A tryptophan on one strand of the target, a bacterial DUF4399 domain-containing protein, marks the site where this nanobody sits. Around it lie a second tryptophan, aliphatic side chains, several aspartates and a proline-rich loop. All structures and changes in binding described here are computed predictions, not measurements.

Target sequence: MTILIKTLAAAAAATLFATGSLAQSAREIRGPSPYVAIENEPAPKLIVDDPLPQGLEIGVYWAQYRVENLRIVPVFGKGAVSASPRIGHLHVIVDDLPWWWADASDNNTVDIANFPPGEHKVKIRLVDANHNAFPGQEVTHTFTIPDNVTPQHH

Starting nanobody: QVQLVESGGGMVQPGGSLRLSCAASGFTLSTVHMSWVRRAPGKGPEWVSVIDAYTGETSYADSVEGRFTISRDNAKNTLYLQMNSLKPEDTALYYCARLYQDPGYRPIFYWGQGTQVTVSS

Predicted starting complex, target first:
Amino acid sequence: MTILIKTLAAAAAATLFATGSLAQSAREIRGPSPYVAIENEPAPKLIVDDPLPQGLEIGVYWAQYRVENLRIVPVFGKGAVSASPRIGHLHVIVDDLPWWWADASDNNTVDIANFPPGEHKVKIRLVDANHNAFPGQEVTHTFTIPDNVTPQHH
Amino acid sequence: QVQLVESGGGMVQPGGSLRLSCAASGFTLSTVHMSWVRRAPGKGPEWVSVIDAYTGETSYADSVEGRFTISRDNAKNTLYLQMNSLKPEDTALYYCARLYQDPGYRPIFYWGQGTQVTVSS
């Protein structure tokens, strides 16, 4: 799949920290939970607020989010989905670039620094542990960064 | 400290060619996704071309496909943009950029001051 190919390069860099010891996390989550079945539980939902204007004025995208009926955790892979279908993370796509970044921090904020001046786009997508999107759970923001923002290289 | 320094811009007539350079320091260019971005007068930024760090795959905006070529020289830690068949609408400030995402740290753009390309008769 095109998304998987494009994200292998970026995800490989990110997953060196997240997946090195977590490849077997599905085994660590042993057996079915004794809790009631999730049959009546609402579908996962992503809510993302508009980016804070104060951030945009200094070249920063700050958008608060919350996720319902899904736990954000840094656990990945096909086996993890089978054992825990209600875990996942965010995919963040900037300016329609051909790759995405995983955000499994659960910090309730997507925070991207030092945008160049001009119009930009951020797309945030809720995905399961195997990077499959939940239908309809995607938010896109278009915003403008002021011309007085300058490069950080000094 | 990460720096990106663009050069090679200038004035050129329509149909002409230019080669832009982006000298990178403070990081190894082949380990990150890189892009060329342009900003025309009165317009927002446009992602012109990207090169994938790991596969070397390139992609281009529709407006430049077939005319522009992104490449890199890993020994010189330098990114290039070869621009052929230039048109007046290619007039812009061109800069190279990367979005760095280090697990455990906030993502941050790095971008240079840019080099001006002016296409006019």

Residues are numbered sequentially along each chain, not by an antibody scheme.

## Round 1: Position 33

What does H33Y do in the binder's CDR1, where the histidine rests against target W99?

It ranks far worse than the starting design. The tyrosine finds no lasting contact, and binder L99 trades target V94 for W99. The larger ring may fit poorly here and disturb its neighbours.

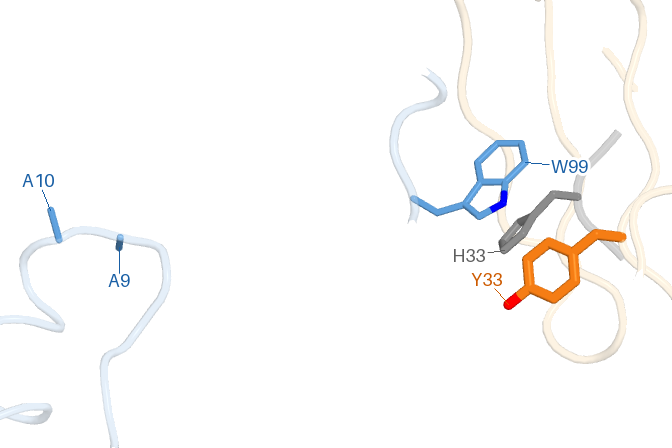
H33Y near target W99, with the old side chain gray, the new one orange and target residues blue. Here and below, any dashes link polar atoms that lie close in one sampled model; a bond that most other predictions lack is treated as absent in the text.

## Round 2: Positions 54, 106 and 108

Binder Y54 has no steady contact, R106 forms a salt bridge with target D111 and touches A113, and binder I108 lies against target A113 and N114. How does Y54E + R106Y + I108K fare?

The combination is expected to hurt. E54 stays off the target, K108 keeps the isoleucine's partners, and Y106 hydrogen-bonds to target D111. Losing the salt bridge is a plausible cost, though the substitutions cannot be separated.

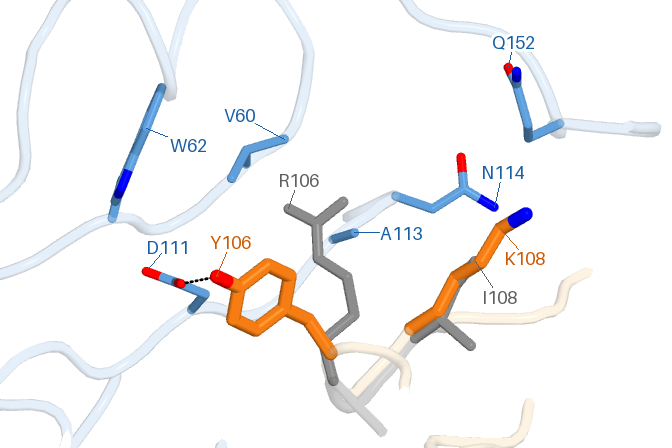
R106Y and I108K with target D111, A113 and N114.

## Round 3: Positions 35, 54 and 107

What follows from S35R + Y54N + P107S? Of these binder residues only P107 steadily engages the target, touching I112 and sharing a backbone hydrogen bond with A113.

The set is predicted to stabilize the complex and becomes the best design so far. R35 forms a salt bridge with target D95 and touches L97. S107 keeps the proline's contacts and adds a backbone bond to target D111, while binder P103 settles against target W101, A102 and D103. Proline lacks an amide hydrogen, so replacing it may improve pairing with the target strand, but no substitution is tested alone.

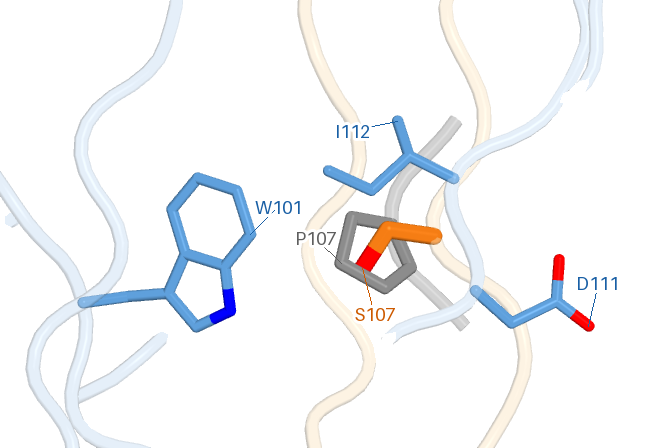
P107S beside target W101, D111 and I112.

## Round 4: Positions 104 and 107

The backbone of binder G104 hydrogen-bonds to target N107, and binder S107 runs along target D111 to A113. What does G104A + S107I change?

It ranks better, and both substitutions are carried forward. I107 retains the backbone bonds and packs against target V92 and W101 as well as I112, whereas A104 only grazes target S105 and N107. Binder Y105 takes over from P103 against target A102 and D103. Covering a hydrophobic patch with isoleucine is the likeliest benefit, although the alanine may contribute.

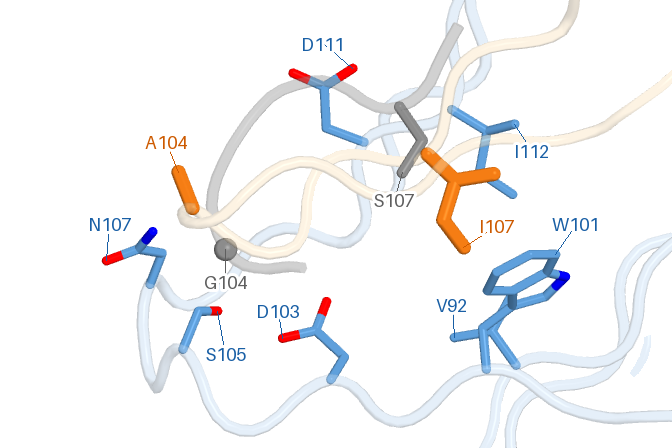
G104A and S107I with target V92, W101, S105, N107 and I112.

## Round 5: Position 33

With CDR3 altered and binder H33 still against target W99, how does H33Y fare?

It is predicted to destabilize the complex relative to the best design so far. This time the tyrosine does contact W99, while binder R39 loses its contact with target P117. The local contacts do not explain the penalty.

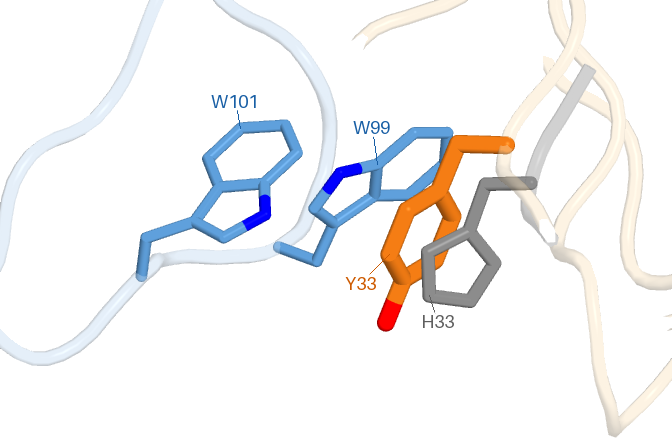
H33Y beside target W99 and W101.

## Round 6: Position 35

Binder R35 pairs with the charge of target D95 and leans on L97. What happens when R35S restores the original serine?

The reversal is expected to help, and it is kept. Serine merely brushes target L97 and W99. The salt bridge may not have repaid the cost of confining a long, charged side chain beside hydrophobic residues. This suggests that the gain in round 3 came from one or both of the other substitutions.

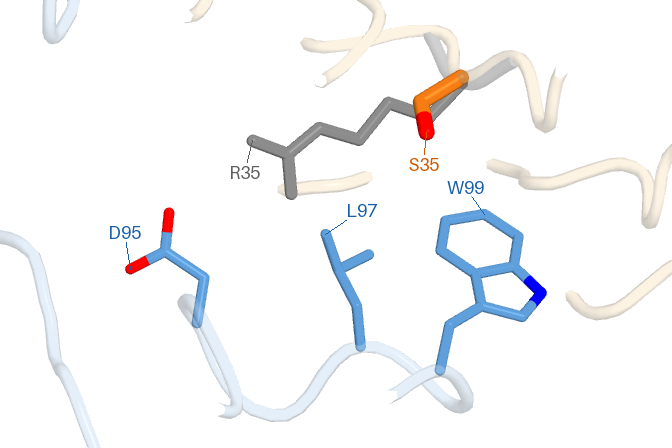
R35S with target D95, L97 and W99.

## Round 7: Position 105

What is the effect of Y105D, which replaces a binder ring lying across target A102, D103, A104 and S105?

The design ranks about the same, so tyrosine stays. The aspartate hydrogen-bonds to the backbone of target A104 and S105 but sits near the negative charge of target D103. The new bonds and the repulsion may roughly cancel.

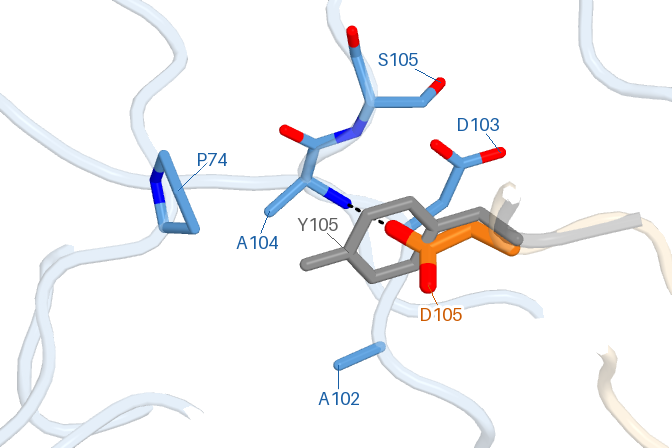
Y105D beside target A102, D103, A104 and S105.

## Round 8: Positions 33 and 108

Binder H33 now both touches and hydrogen-bonds to target W99, while binder I108 only skims target A113 and N114. Where does H33Y + I108R land?

It is expected to make little difference and is not adopted. Y33 touches target W99 without the hydrogen bond, and R108 forms a salt bridge with target D111 while resting on A113. Since H33Y alone ranks worse in earlier rounds, the arginine may be offsetting it.

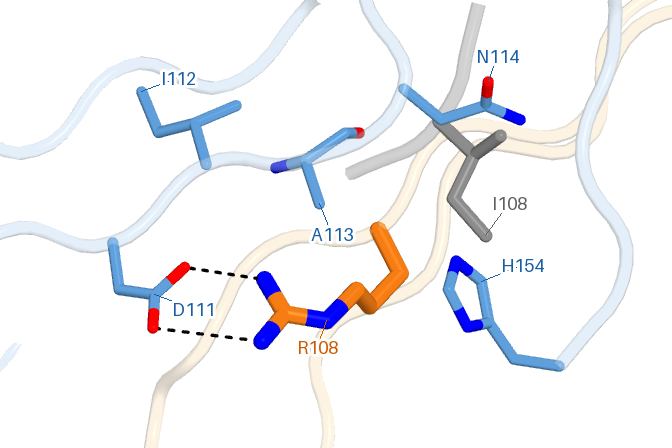
I108R with target D111, A113 and N114.

## Round 9: Positions 99, 108 and 110

How does L99I + I108N + Y110F compare? Binder L99 sits against target V94 and W101, while I108 and Y110 hardly reach the target.

Predicted stability is essentially unchanged, and the best design so far stands. I99 keeps target W101 and exchanges V94 for L97 and W99, while N108 and F110 remain peripheral. One set of hydrophobic contacts seems to stand in for another.

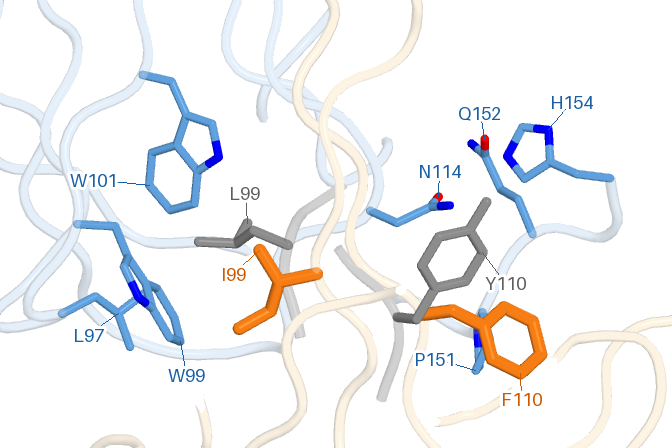
L99I and Y110F with target L97, W99, W101 and Q152.

## Round 10: Position 107

Binder I107 nestles among target V92, W101 and I112. What does I107R do there?

It is expected to hurt. Arginine preserves the backbone bonds, still touches target V92 and I112, and gains a salt bridge with target D103, but it loses W101. The patch appears to favor a compact hydrophobic side chain over an added charge pair.

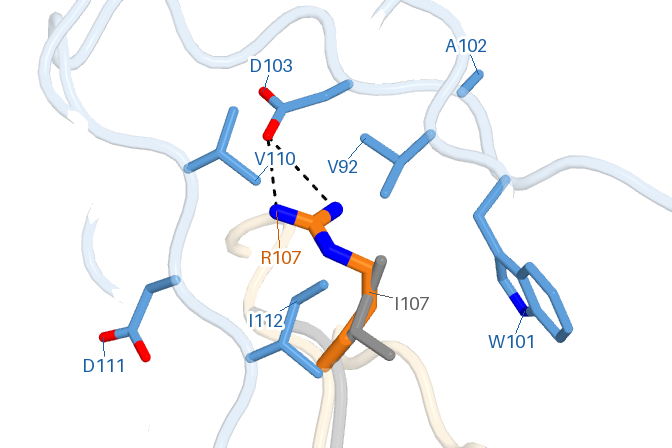
I107R among target V92, W101, D103 and I112.

## Round 11: Positions 51, 105 and 108

What comes of I51Y + Y105I + I108Q? Binder Y105 covers target A102 through S105, whereas I51 just grazes target W99, and I108 just grazes target A113 and N114.

The design ranks far worse. I105 holds only target S105, Y51 remains marginal, and Q108 touches target A113. Binder V2 also loses its backbone bond to target H154. Reduced coverage at 105, without the hydrogen bonds aspartate offered, could be responsible, as could crowding within the nanobody by Y51.

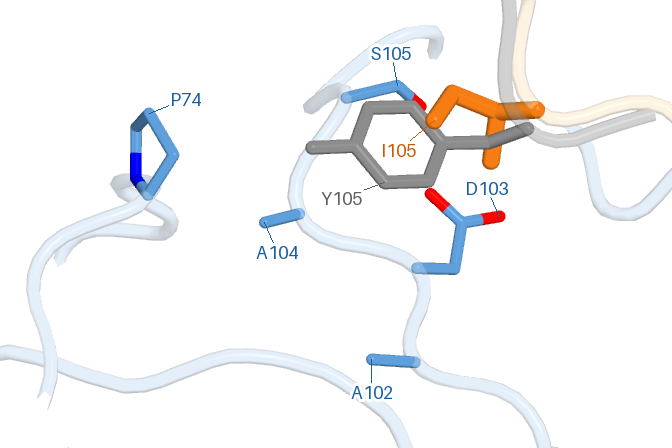
Y105I beside target A102, D103, A104 and S105.

## Round 12: Positions 52 and 109

Binder D52 hydrogen-bonds to target W99, and binder F109 fits against target V94, N114, F115 and P116. What does D52V + F109S bring?

It is predicted to destabilize the complex greatly. V52 has no steady contact, and S109 keeps only the backbone bonds to target A113 and N114. The nanobody shifts, and its R39 loses a salt bridge with target D147. Removing the aromatic ring is a likely cause, though the lost bond at 52 may add to it.

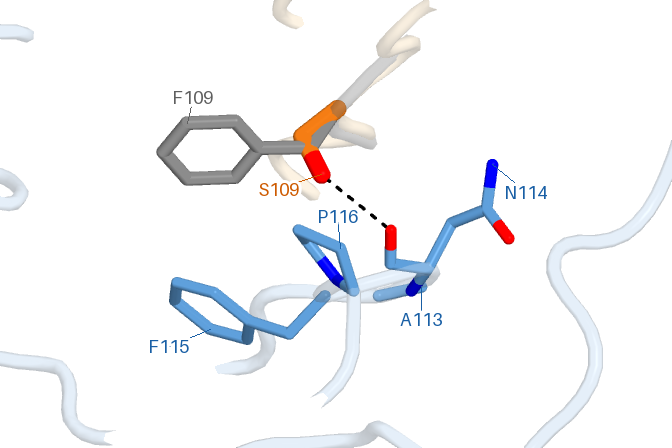
F109S with target A113, N114, F115 and P116, the old binder laid onto the new pose.

## Round 13: Positions 105 and 109

What about Y105F + F109T, which alters the binder ring over target A102 to S105 and the one against target V94 and N114 to P116?

This pair is expected to hurt badly. F105 retains most of the tyrosine's contacts. T109 hydrogen-bonds to the backbone of target A113 and N114 but loses the ring's packing. Together with round 12, this suggests that polar bonds cannot replace hydrophobic bulk at 109, although neither round isolates that position.

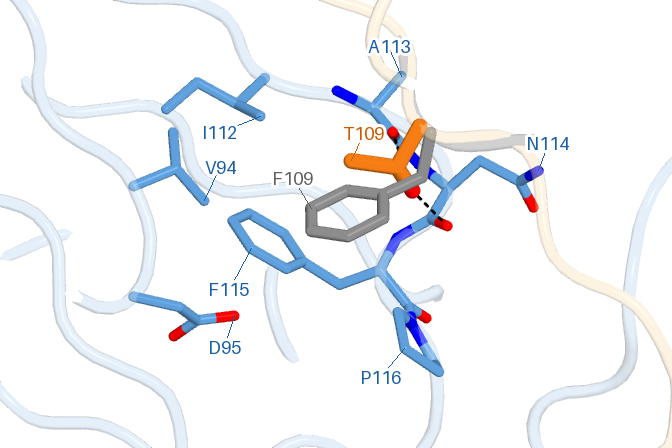
F109T with target V94, A113, N114, F115 and P116.

## Round 14: Position 110

Binder Y110 makes only glancing contact with target N114. Does Y110S matter?

The ranking hardly moves, and tyrosine is retained. Serine brushes the same residue, so the ring probably contributes little to the interface.

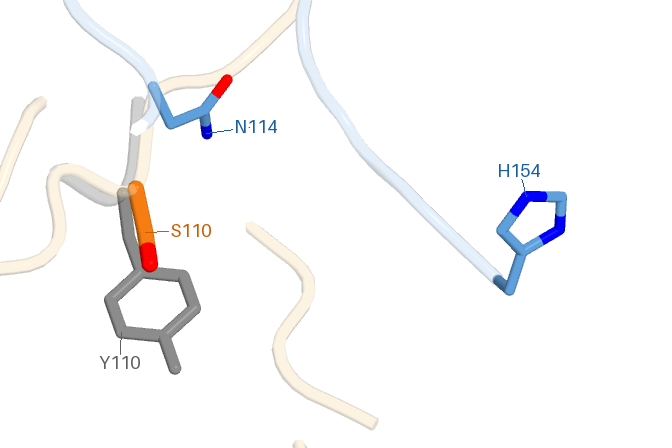
Y110S near target N114 and H154.

## Round 15: Position 108

What does I108L do, given that the binder's isoleucine lightly touches target A113 and N114?

It is expected neither to help nor to hurt, so isoleucine stays. Leucine scarcely reaches target A113, consistent with a side chain at the rim of the interface.

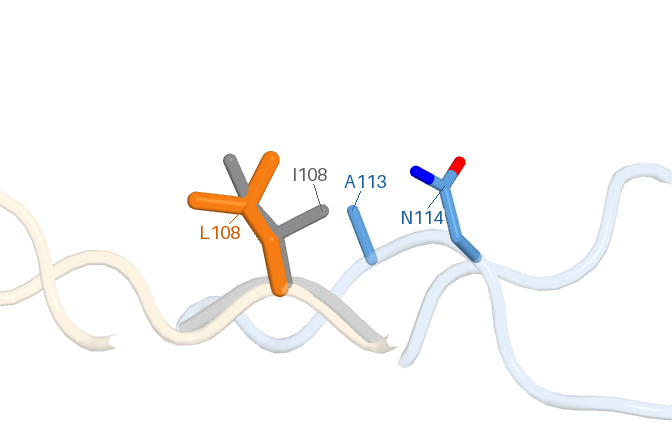
I108L near target A113 and N114, the old binder laid onto the new pose.

## What this target wants

The best design overall comes from round 6. It carries Y54N + G104A + P107I, ranks far better than the start, and has a confidently predicted interface.

Final nanobody: QVQLVESGGGMVQPGGSLRLSCAASGFTLSTVHMSWVRRAPGKGPEWVSVIDANTGETSYADSVEGRFTISRDNAKNTLYLQMNSLKPEDTALYYCARLYQDPAYRIIFYWGQGTQVTVSS

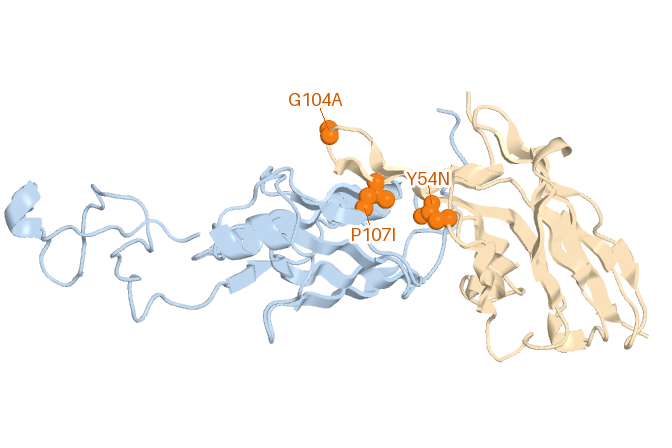
The final complex, with the target pale blue, the binder pale orange and side chains that differ from the start as orange spheres.

The predictions favor a CDR3 whose backbone pairs with target D111 and A113 while its side chains cover the adjacent hydrophobic surface. That means isoleucine at binder 107, against target V92, W101 and I112, and phenylalanine at binder 109, against target V94, F115 and P116. Framework residues W47 and W111 of the binder extend the interface, but are never varied.

Around this core, the predictions favor histidine at binder 33 beside target W99, and serine over arginine at binder 35. Less certainly, they favor arginine at binder 106 for target D111, and either broad packing or hydrogen bonding at binder 105. Binder positions 108 and 110 appear tolerant.

The changes to avoid are tyrosine at 33 and, probably, small polar residues at 109. New salt bridges also deserve caution: arginine forms one at both 35 and 107, yet each time ranks below the uncharged alternative.